# Fitting an antibody to a LuxR-type helix-turn-helix domain

This site posed a problem of mixed chemistry. Two helices and the loop between them, with a further helix nearby, set hydrophobic side chains beside polar groups and opposite charges. A binder had to cover the oily parts without stranding the polar ones.

The target was an HTH luxR-type domain-containing protein from Actinomycetota: MTATEGRVAELAASGMINRDIAAALFVSPKTVEVHLSRIYRKLGIRSRAELYQAMQSRKSELDMSRQTPDVSGRRRL

The starting binder was an antibody Fv: VH: EVQLQQSGPELVKPGASVKMSCKASGYDFTIYSINWVKQSHGKSLEWIGRIYPNFDLIFYNQKFKGKATLTVDKSSRTAHMELRSLTSADSALYFCVRGARNSGYYFVYWGQGTTVTVSS VL: DILLTQSPAILSVSPGERVSFSCRASQSVSDELHWYQQRTNGSPRLVIKYTSYLESGIPSRFSGSGSGTDFTLSINSVESEDIADYYCQQSKSTPATFGGGTKLEIK

Backbone model:
């Protein structure tokens, strides 16, 4: 997971909505969606709801990229 | 059980300020926003703003910039809203509301509301 | 700001009837339209999120439909506990905005 992806993941895991993440990082909401989609695949999760627990596991050990995960057909990231 | 317990009713004079509280329990305070909503005369609902406790980051409705100030105290899991320069237009019921954790922009858990009455 | 117009202001129906609540947006909100119930002296309660997704714990007689600018909340068989004010809310644009509400009465 890249440094940029790590920052997006931390903000999202803290309950920040995509529009607010985009404002905080000076990027477009679409850019945030792209990063989140990549983060979910790398963490092997299907949704933002799973992100907090996945980030806690990352903090407690060296984070290793997961195999390409199945990404659900959810509209929201 | 998620709960948002708000402070009691306030009777205040015009020109004064009021600070109300919203104590959260039953969830991790640092991973959800706290939103504030005004309900005038029992009908109109207006979003005031949102605060993210972990970053102390605040987004205001432009209408309420300068009127409302949002803060949090993470150690007590309490959000506060201060309203300044009160007028009769500020008399209303004020809710704190927990934001959704996904990318959603809707309001699931509502406090019971704090009534503010500005005597004319 | 996106204006949400709810009509009518009051719906008066008999128990067991189907009722529909209308919400119209001044510009497209895509599917980012949510519905709340507020009983007298109560706090708002989320009923439907994202146009059509029923919130956990809400009876299946509630449903939602629409897209873009025209949205409907429906109750297929009204019960006395459904007496309340109903509000729509959009999350497409900041600030979040609410409709003016529709009051449901039972005849």
């Amino acid at each position: 997971m890249t440094a940029t992806e790590g920052r997006v993941a931390e903000l999202a895991a803290s309950g920040m909505i995509n529009r607010d993440i985009a404002a905080a990082l000076f990027v477009s909401p679409k850019t945030v969606e792209v990063h989140l989609s990549r983060i979910y695949r790398k963490l092997g999760i299907r949704s933002r709801a799973e992100l907090y627990q996945a980030m806690q596991s990352r903090k407690s050990e060296l984070d290793m990229s997961r195999q390409t995960p199945d990404v659900s057909g959810r509209r929201r990231l | 059980e998620v709960q948002l317990q708000q402070s009691g009713p306030e009777l205040v004079k015009p020109g004064a300020s009021v600070k109300m509280s919203c104590k959260a329990s039953g969830y991790d305070f640092t991973i959800y926003s706290i939103n504030w909503v005004k309900q005038s005369h029992g009908k109109s609902l207006e979003w005031i703003g949102r605060i993210y406790p972990n970053f102390d980051l605040i987004f205001y409705n432009q209408k309420f910039k300068g009127k409302a100030t949002l803060t949090v105290d993470k150690s007590s899991r309490t959000a506060h809203m201060e309203l300044r320069s009160l007028t009769s237009a500020d008399s209303a019921l004020y809710f704190c509301v927990r934001g959704a954790r996904n990318s959603g922009y809707y309001f699931v858990y509502w406090g019971q509301g704090t009534t503010v009455t500005v005597s004319s | 700001d996106i204006l949400l117009t709810q009509s009518p202001a009051i719906l008066s129906v008999s128990p067991g009837e189907r009722v529909s609540f209308s919400c119209r947006a001044s510009q497209s909100v895509s599917d980012e339209l949510h519905w709340y119930q507020q009983r007298t002296n109560g706090s708002p309660r989320l009923v439907i999120k994202y146009t059509s997704y029923l919130e956990s714990g809400i009876p299946s007689r509630f449903s939602g439909s629409g897209s873009g600018t025209d949205f409907t909340l429906s109750i297929n068989s009204v019960e006395s506990e459904d007496i309340a004010d109903y509000y729509c809310q959009q999350s497409k644009s900041t600030p979040a905005t609410f409709g003016g509400g529709t009051k449901l009465e039972i005849k």

All structures and binding effects here came from a prediction model, not from laboratory tests. HC and LC mark the binder's heavy and light chains, each numbered sequentially; other residues belong to the target.

In the starting model, the second HC loop covered target S14 through D20, while the third LC loop met R19.

## Candidate 1

Three HC residues changed: I to F at position 31, Y to F at 32 and Y to F at 105. HC I31 had packed against target S14 and Y52, HC Y32 had grazed S14, and HC Y105 had touched I17 and hydrogen-bonded to the N18 backbone.

With these changes, the binder likely ranked alongside the starting design, which was retained. HC F31 met Q56 and K59 instead, HC F105 kept only I17, and LC E32 gained a salt bridge with R19. Gains and losses may have cancelled.

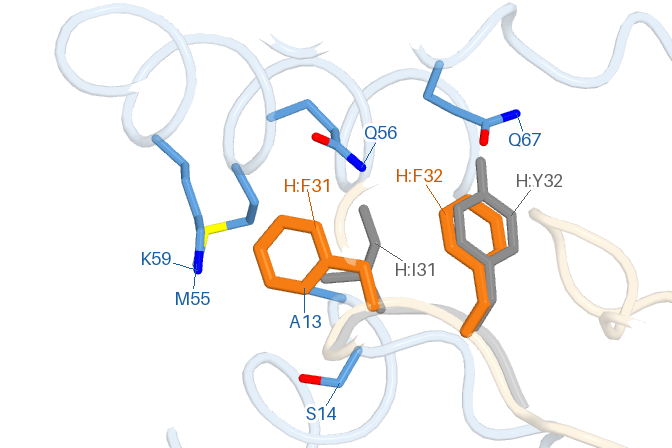
HC I to F at 31 and Y to F at 32 near target S14, Q56 and K59, with old side chains gray, new ones orange and target residues blue. Only one of the repeated predictions is pictured each time, with dashes for its possible hydrogen bonds; the description keeps to bonds found in a majority of the models.

## Candidate 2

The changes were HC F to N at position 59, HC S to L at 103, LC Y to D at 50 and LC S to Y at 91. HC F59 had covered target D20 and A23, HC S103 had brushed I17 and N18, LC Y50 had no stable contact, and the LC S91 backbone had hydrogen-bonded to R19.

All told, the variant was predicted to bind far more weakly and was dropped. No reliable pose emerged. Lost aromatic packing or crowding near R19 were possible causes.

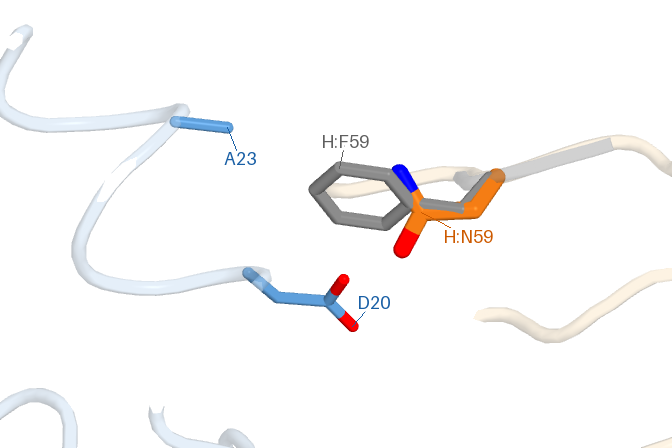
HC F to N at 59, overlaid on the earlier pose near target D20 and A23.

## Candidate 3

HC changed from N to D at position 54, F to R at 55 and S to F at 103. HC N54 had hydrogen-bonded to target S14, HC F55 had covered L11, S14 and M16, and HC S103 had skimmed I17 and N18.

Scoring suggested far poorer binding, and the variant was discarded. Its placement was uncertain. Two new charges beside a hydrophobic patch may have been costly to bury.

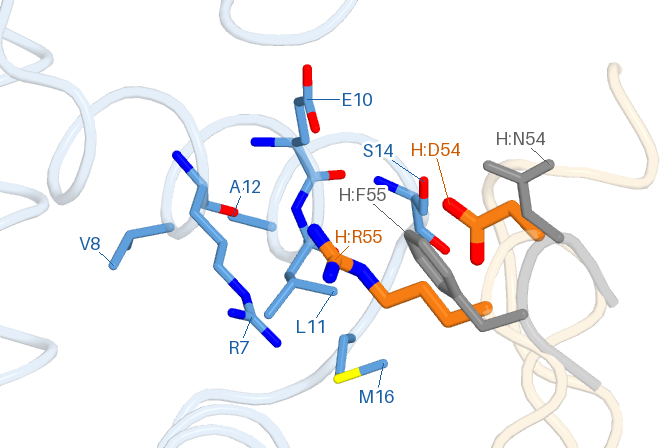
HC N to D at 54 and F to R at 55, overlaid near target L11, S14 and M16.

## Candidate 4

The sole change was HC Y to I at position 52. This tyrosine had packed against target G15, M16 and D20 and hydrogen-bonded to D20 and the I17 backbone.

With isoleucine, the binder likely ranked far below the best design so far, and tyrosine stayed. The model found no convincing pose, plausibly because isoleucine offered neither a flat ring nor a hydroxyl.

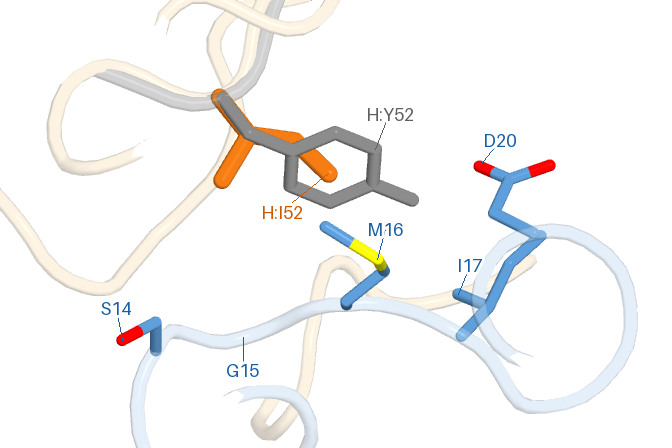
HC Y to I at 52, overlaid near target G15, M16, I17 and D20.

## Candidate 5

HC changed from I to V at position 31, Y to W at 52 and N to V at 102. HC I31 had touched target S14 and Y52, HC Y52 had gripped G15 through I17 plus D20, and HC N102 had rested against R48.

The variant was expected to bind far more weakly and was rejected. It had no dependable pose. Tryptophan, bulkier and lacking the hydroxyl, was a suspect, but it did not change alone.

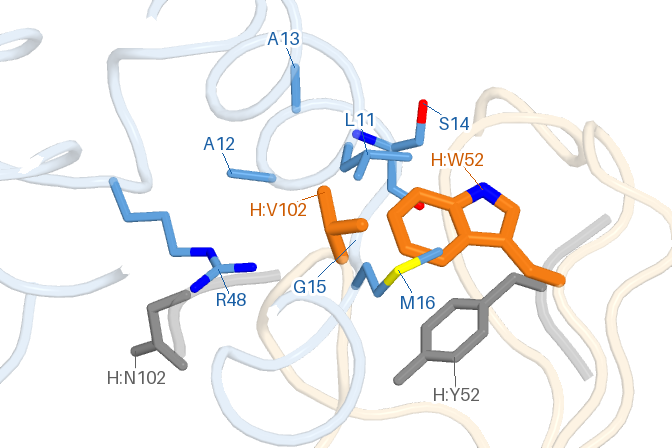
HC Y to W at 52 and N to V at 102, overlaid near target G15, M16 and R48.

## Candidate 6

HC changed from Y to E at position 105, where tyrosine had contacted target I17 and hydrogen-bonded to the N18 backbone.

Scoring suggested better binding, and this became the best design so far. HC E105 still packed against I17 and formed a salt bridge with R19. That charge pair probably outweighed the lost hydrogen bond, especially with the positive HC R50 also close to R19.

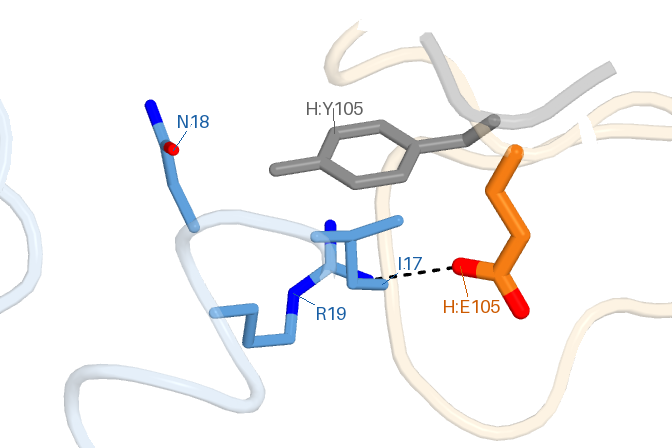
HC Y to E at 105 beside target I17, N18 and R19.

## Candidate 7

LC changed from S to A at position 91, whose backbone had hydrogen-bonded to target R19.

With alanine, the binder likely ranked alongside the best design so far, so serine remained. The bond persisted, presumably because it did not need the side chain.

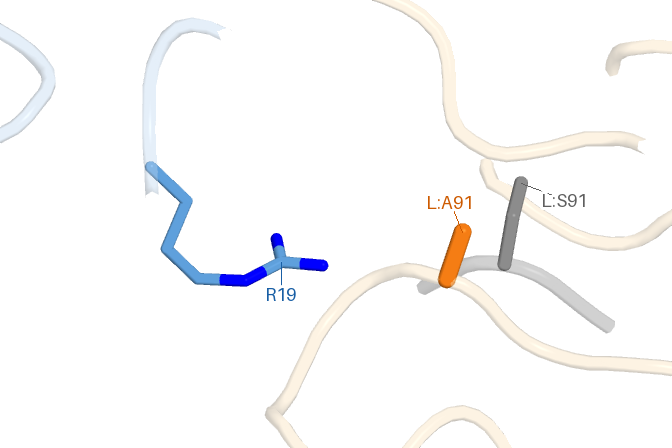
LC S to A at 91 beside target R19.

## Candidate 8

LC changed from K to R at position 92, another backbone partner of target R19.

Overall, the variant was predicted to bind about the same and was not adopted. Charge and the R19 bond were preserved. Elsewhere, a backbone hydrogen bond between HC I31 and target G15 disappeared, apparently at little cost.

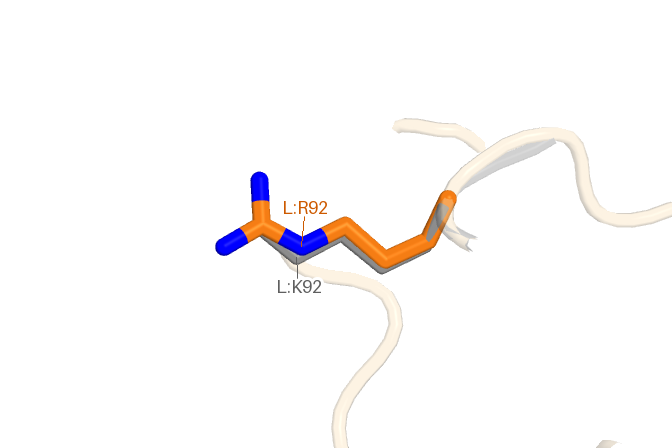
LC K to R at 92, with no target residue near enough to draw.

## Candidate 9

HC changed from I to V at position 31. Isoleucine had packed against target Y52 and shared that backbone bond with G15.

Scoring suggested essentially unchanged binding, so isoleucine stayed. Valine lost the bond but touched S14 and Y52, so the smaller side chain seemed sufficient.

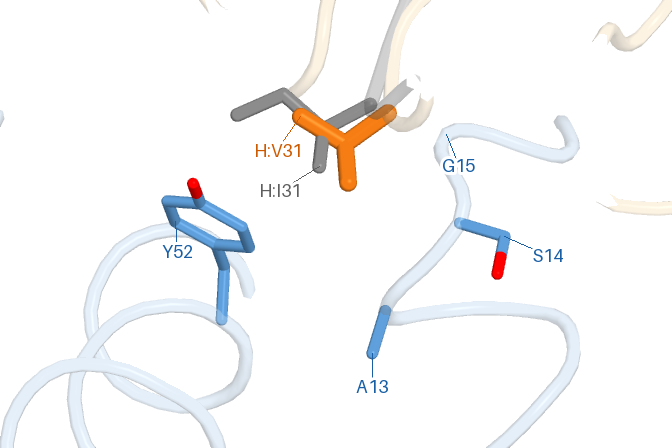
HC I to V at 31 near target S14, G15 and Y52.

## Candidate 10

HC changed from L to G at position 57, F to L at 59 and S to Y at 103. These residues had packed against target M16, D20 and R48, respectively.

The binder likely ranked far below the best design so far and was set aside. No trustworthy pose was found. Thinner hydrophobic cover or added bulk at HC 103 could have been responsible.

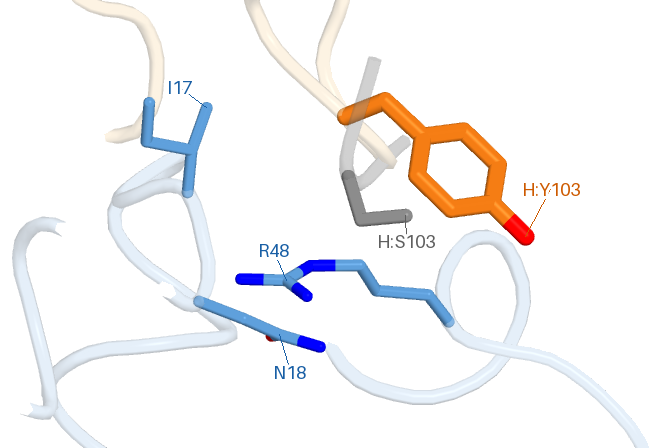
HC S to Y at 103, overlaid near target I17, N18 and R48.

## Candidate 11

The changes were HC D to N at position 28, HC E to T at 105 and LC S to L at 91. HC D28 had no stable contact by then, HC E105 had engaged target I17 and R19, and the LC S91 backbone had bonded to R19.

On balance, the variant was predicted to bind more weakly and was dropped. HC N28 hydrogen-bonded to target Y52, HC N102 to the A49 backbone, and HC S103 to N18 and R48. LC L91 kept its bond, but HC T105 lost contact and LC T94 released R19. The new bonds apparently could not repay the looser hold on R19.

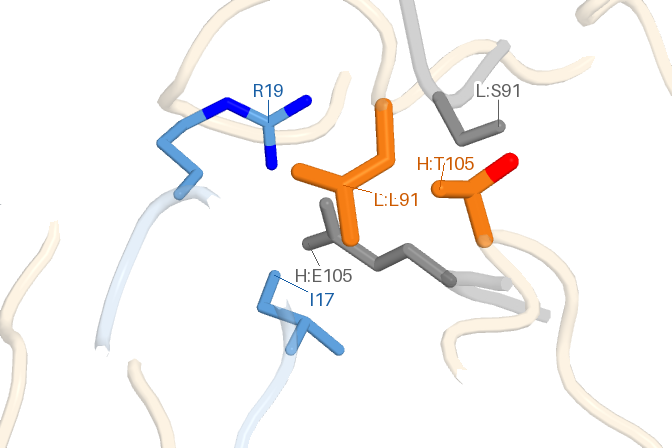
LC S to L at 91 and HC E to T at 105 beside target I17 and R19.

## Candidate 12

HC changed from Y to F at position 52, N to T at 54 and F to L at 55. HC Y52 had hydrogen-bonded to target I17 and D20, HC N54 to S14, and HC F55 had covered E10, L11, S14 and M16.

Scoring suggested far poorer binding, and the changes were discarded. The pose was unresolved. The missing tyrosine hydroxyl may have mattered, though its effect was not isolated.

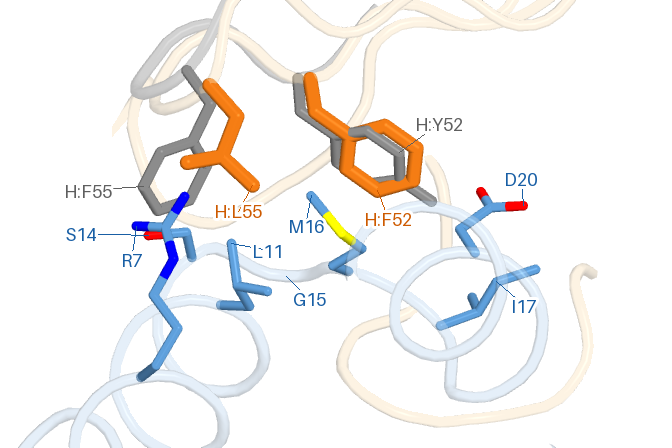
HC Y to F at 52 and F to L at 55, overlaid near target L11, M16, I17 and D20.

## Candidate 13

The changes were HC Y to F at position 52, HC L to P at 57, HC G to E at 104 and LC S to N at 93. HC Y52 had held the target loop and D20, HC L57 had touched M16, and the last two had grazed I17 and R19, respectively.

The binder likely ranked far below the best design so far and went no further. It lacked a credible pose. Besides removing the hydroxyl, adding proline and replacing glycine could have distorted the binder's loops.

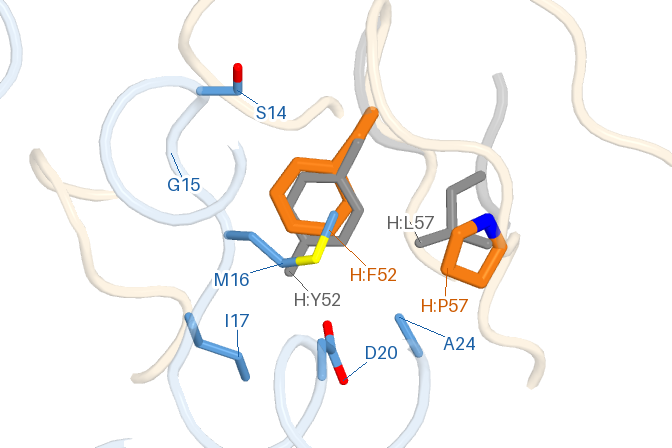
HC Y to F at 52 and L to P at 57, overlaid near target M16, I17 and D20.

## Candidate 14

HC changed from S to L at position 103, where serine had packed against target R48.

The variant was computed to bind more weakly, so serine stayed. Leucine made no lasting contact, and the HC I31 bond to G15 vanished. A larger, oily side chain perhaps fitted this polar spot poorly.

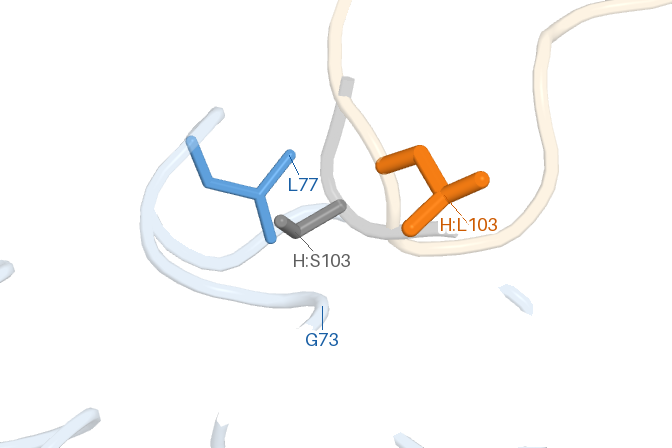
HC S to L at 103, with target G73 and L77 drawn.

## Candidate 15

HC changed from D to I at position 28, I to V at 31 and D to G at 56. Neither aspartate had a stable contact, while HC I31 had met target G15 and Y52.

Scoring suggested better binding, making this the best design so far. HC I28 and V31 both packed against target Y52, and HC G56 remained out of contact. HC F59 took over M16 from HC F55. Since valine alone had been neutral, the new hydrophobic contact at HC 28 or a loop adjustment at HC 56 may have helped.

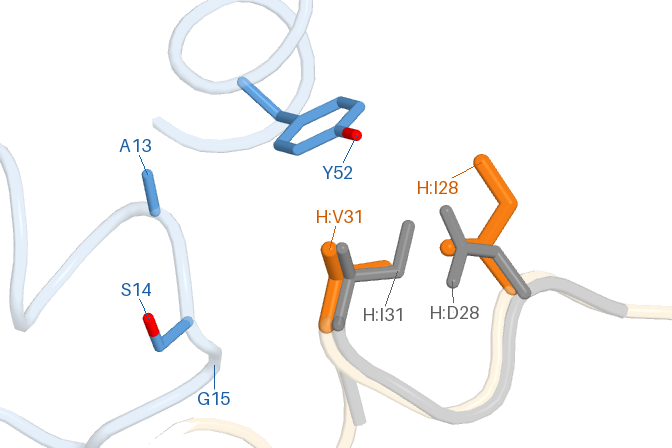
HC D to I at 28 and I to V at 31 near target S14, G15 and Y52.

## Candidate 16

The changes were HC Y to H at position 32, HC N to Q at 54, HC L to I at 57 and LC S to A at 91. HC Y32 had grazed target S14, HC N54 had hydrogen-bonded to it, HC L57 had touched M16, and the LC S91 backbone had bonded to R19.

With these changes, the binder likely ranked above the best design so far and replaced it. HC Q54 packed against S14, HC F59 regained A23, and the other three changed residues kept their contacts. These small shifts did not clearly explain the gain.

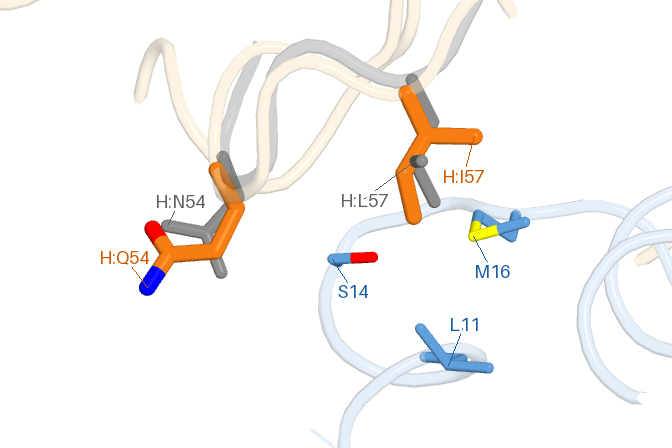
HC N to Q at 54 and L to I at 57 beside target L11, S14 and M16.

## What the target asked of a binder

Candidate 16 was the overall best, carrying the changes from candidates 6, 15 and 16. It had a confidently modelled interface and was predicted to bind far better than the start.

Its sequence was: VH: EVQLQQSGPELVKPGASVKMSCKASGYIFTVHSINWVKQSHGKSLEWIGRIYPQFGIIFYNQKFKGKATLTVDKSSRTAHMELRSLTSADSALYFCVRGARNSGEYFVYWGQGTTVTVSS VL: DILLTQSPAILSVSPGERVSFSCRASQSVSDELHWYQQRTNGSPRLVIKYTSYLESGIPSRFSGSGSGTDFTLSINSVESEDIADYYCQQAKSTPATFGGGTKLEIK

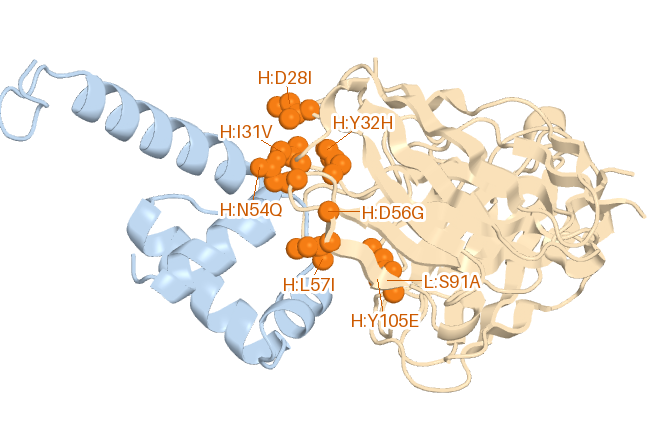
The final complex, with the target pale blue, the binder pale orange and changed side chains as orange spheres.

The predictions favored tyrosine at HC 52, packing against the target loop and hydrogen-bonding to I17 and D20, with HC R50 also pairing with D20. They favored glutamate at HC 105 opposite R19, supported by LC T94 and the backbones of LC 91 and 92, where conservative changes were tolerated.

Around this polar center, the preferred designs had phenylalanine at HC 55 and 59 and an aliphatic residue at HC 57, covering L11, M16 and A23. Branched hydrophobic residues at HC 28 and 31 met target Y52, although these assignments rested largely on combined changes.

The predictions argued against replacing HC Y52 or enlarging HC S103 and, less certainly, against putting charge on the hydrophobic patch or trading the R19 salt bridge for scattered hydrogen bonds.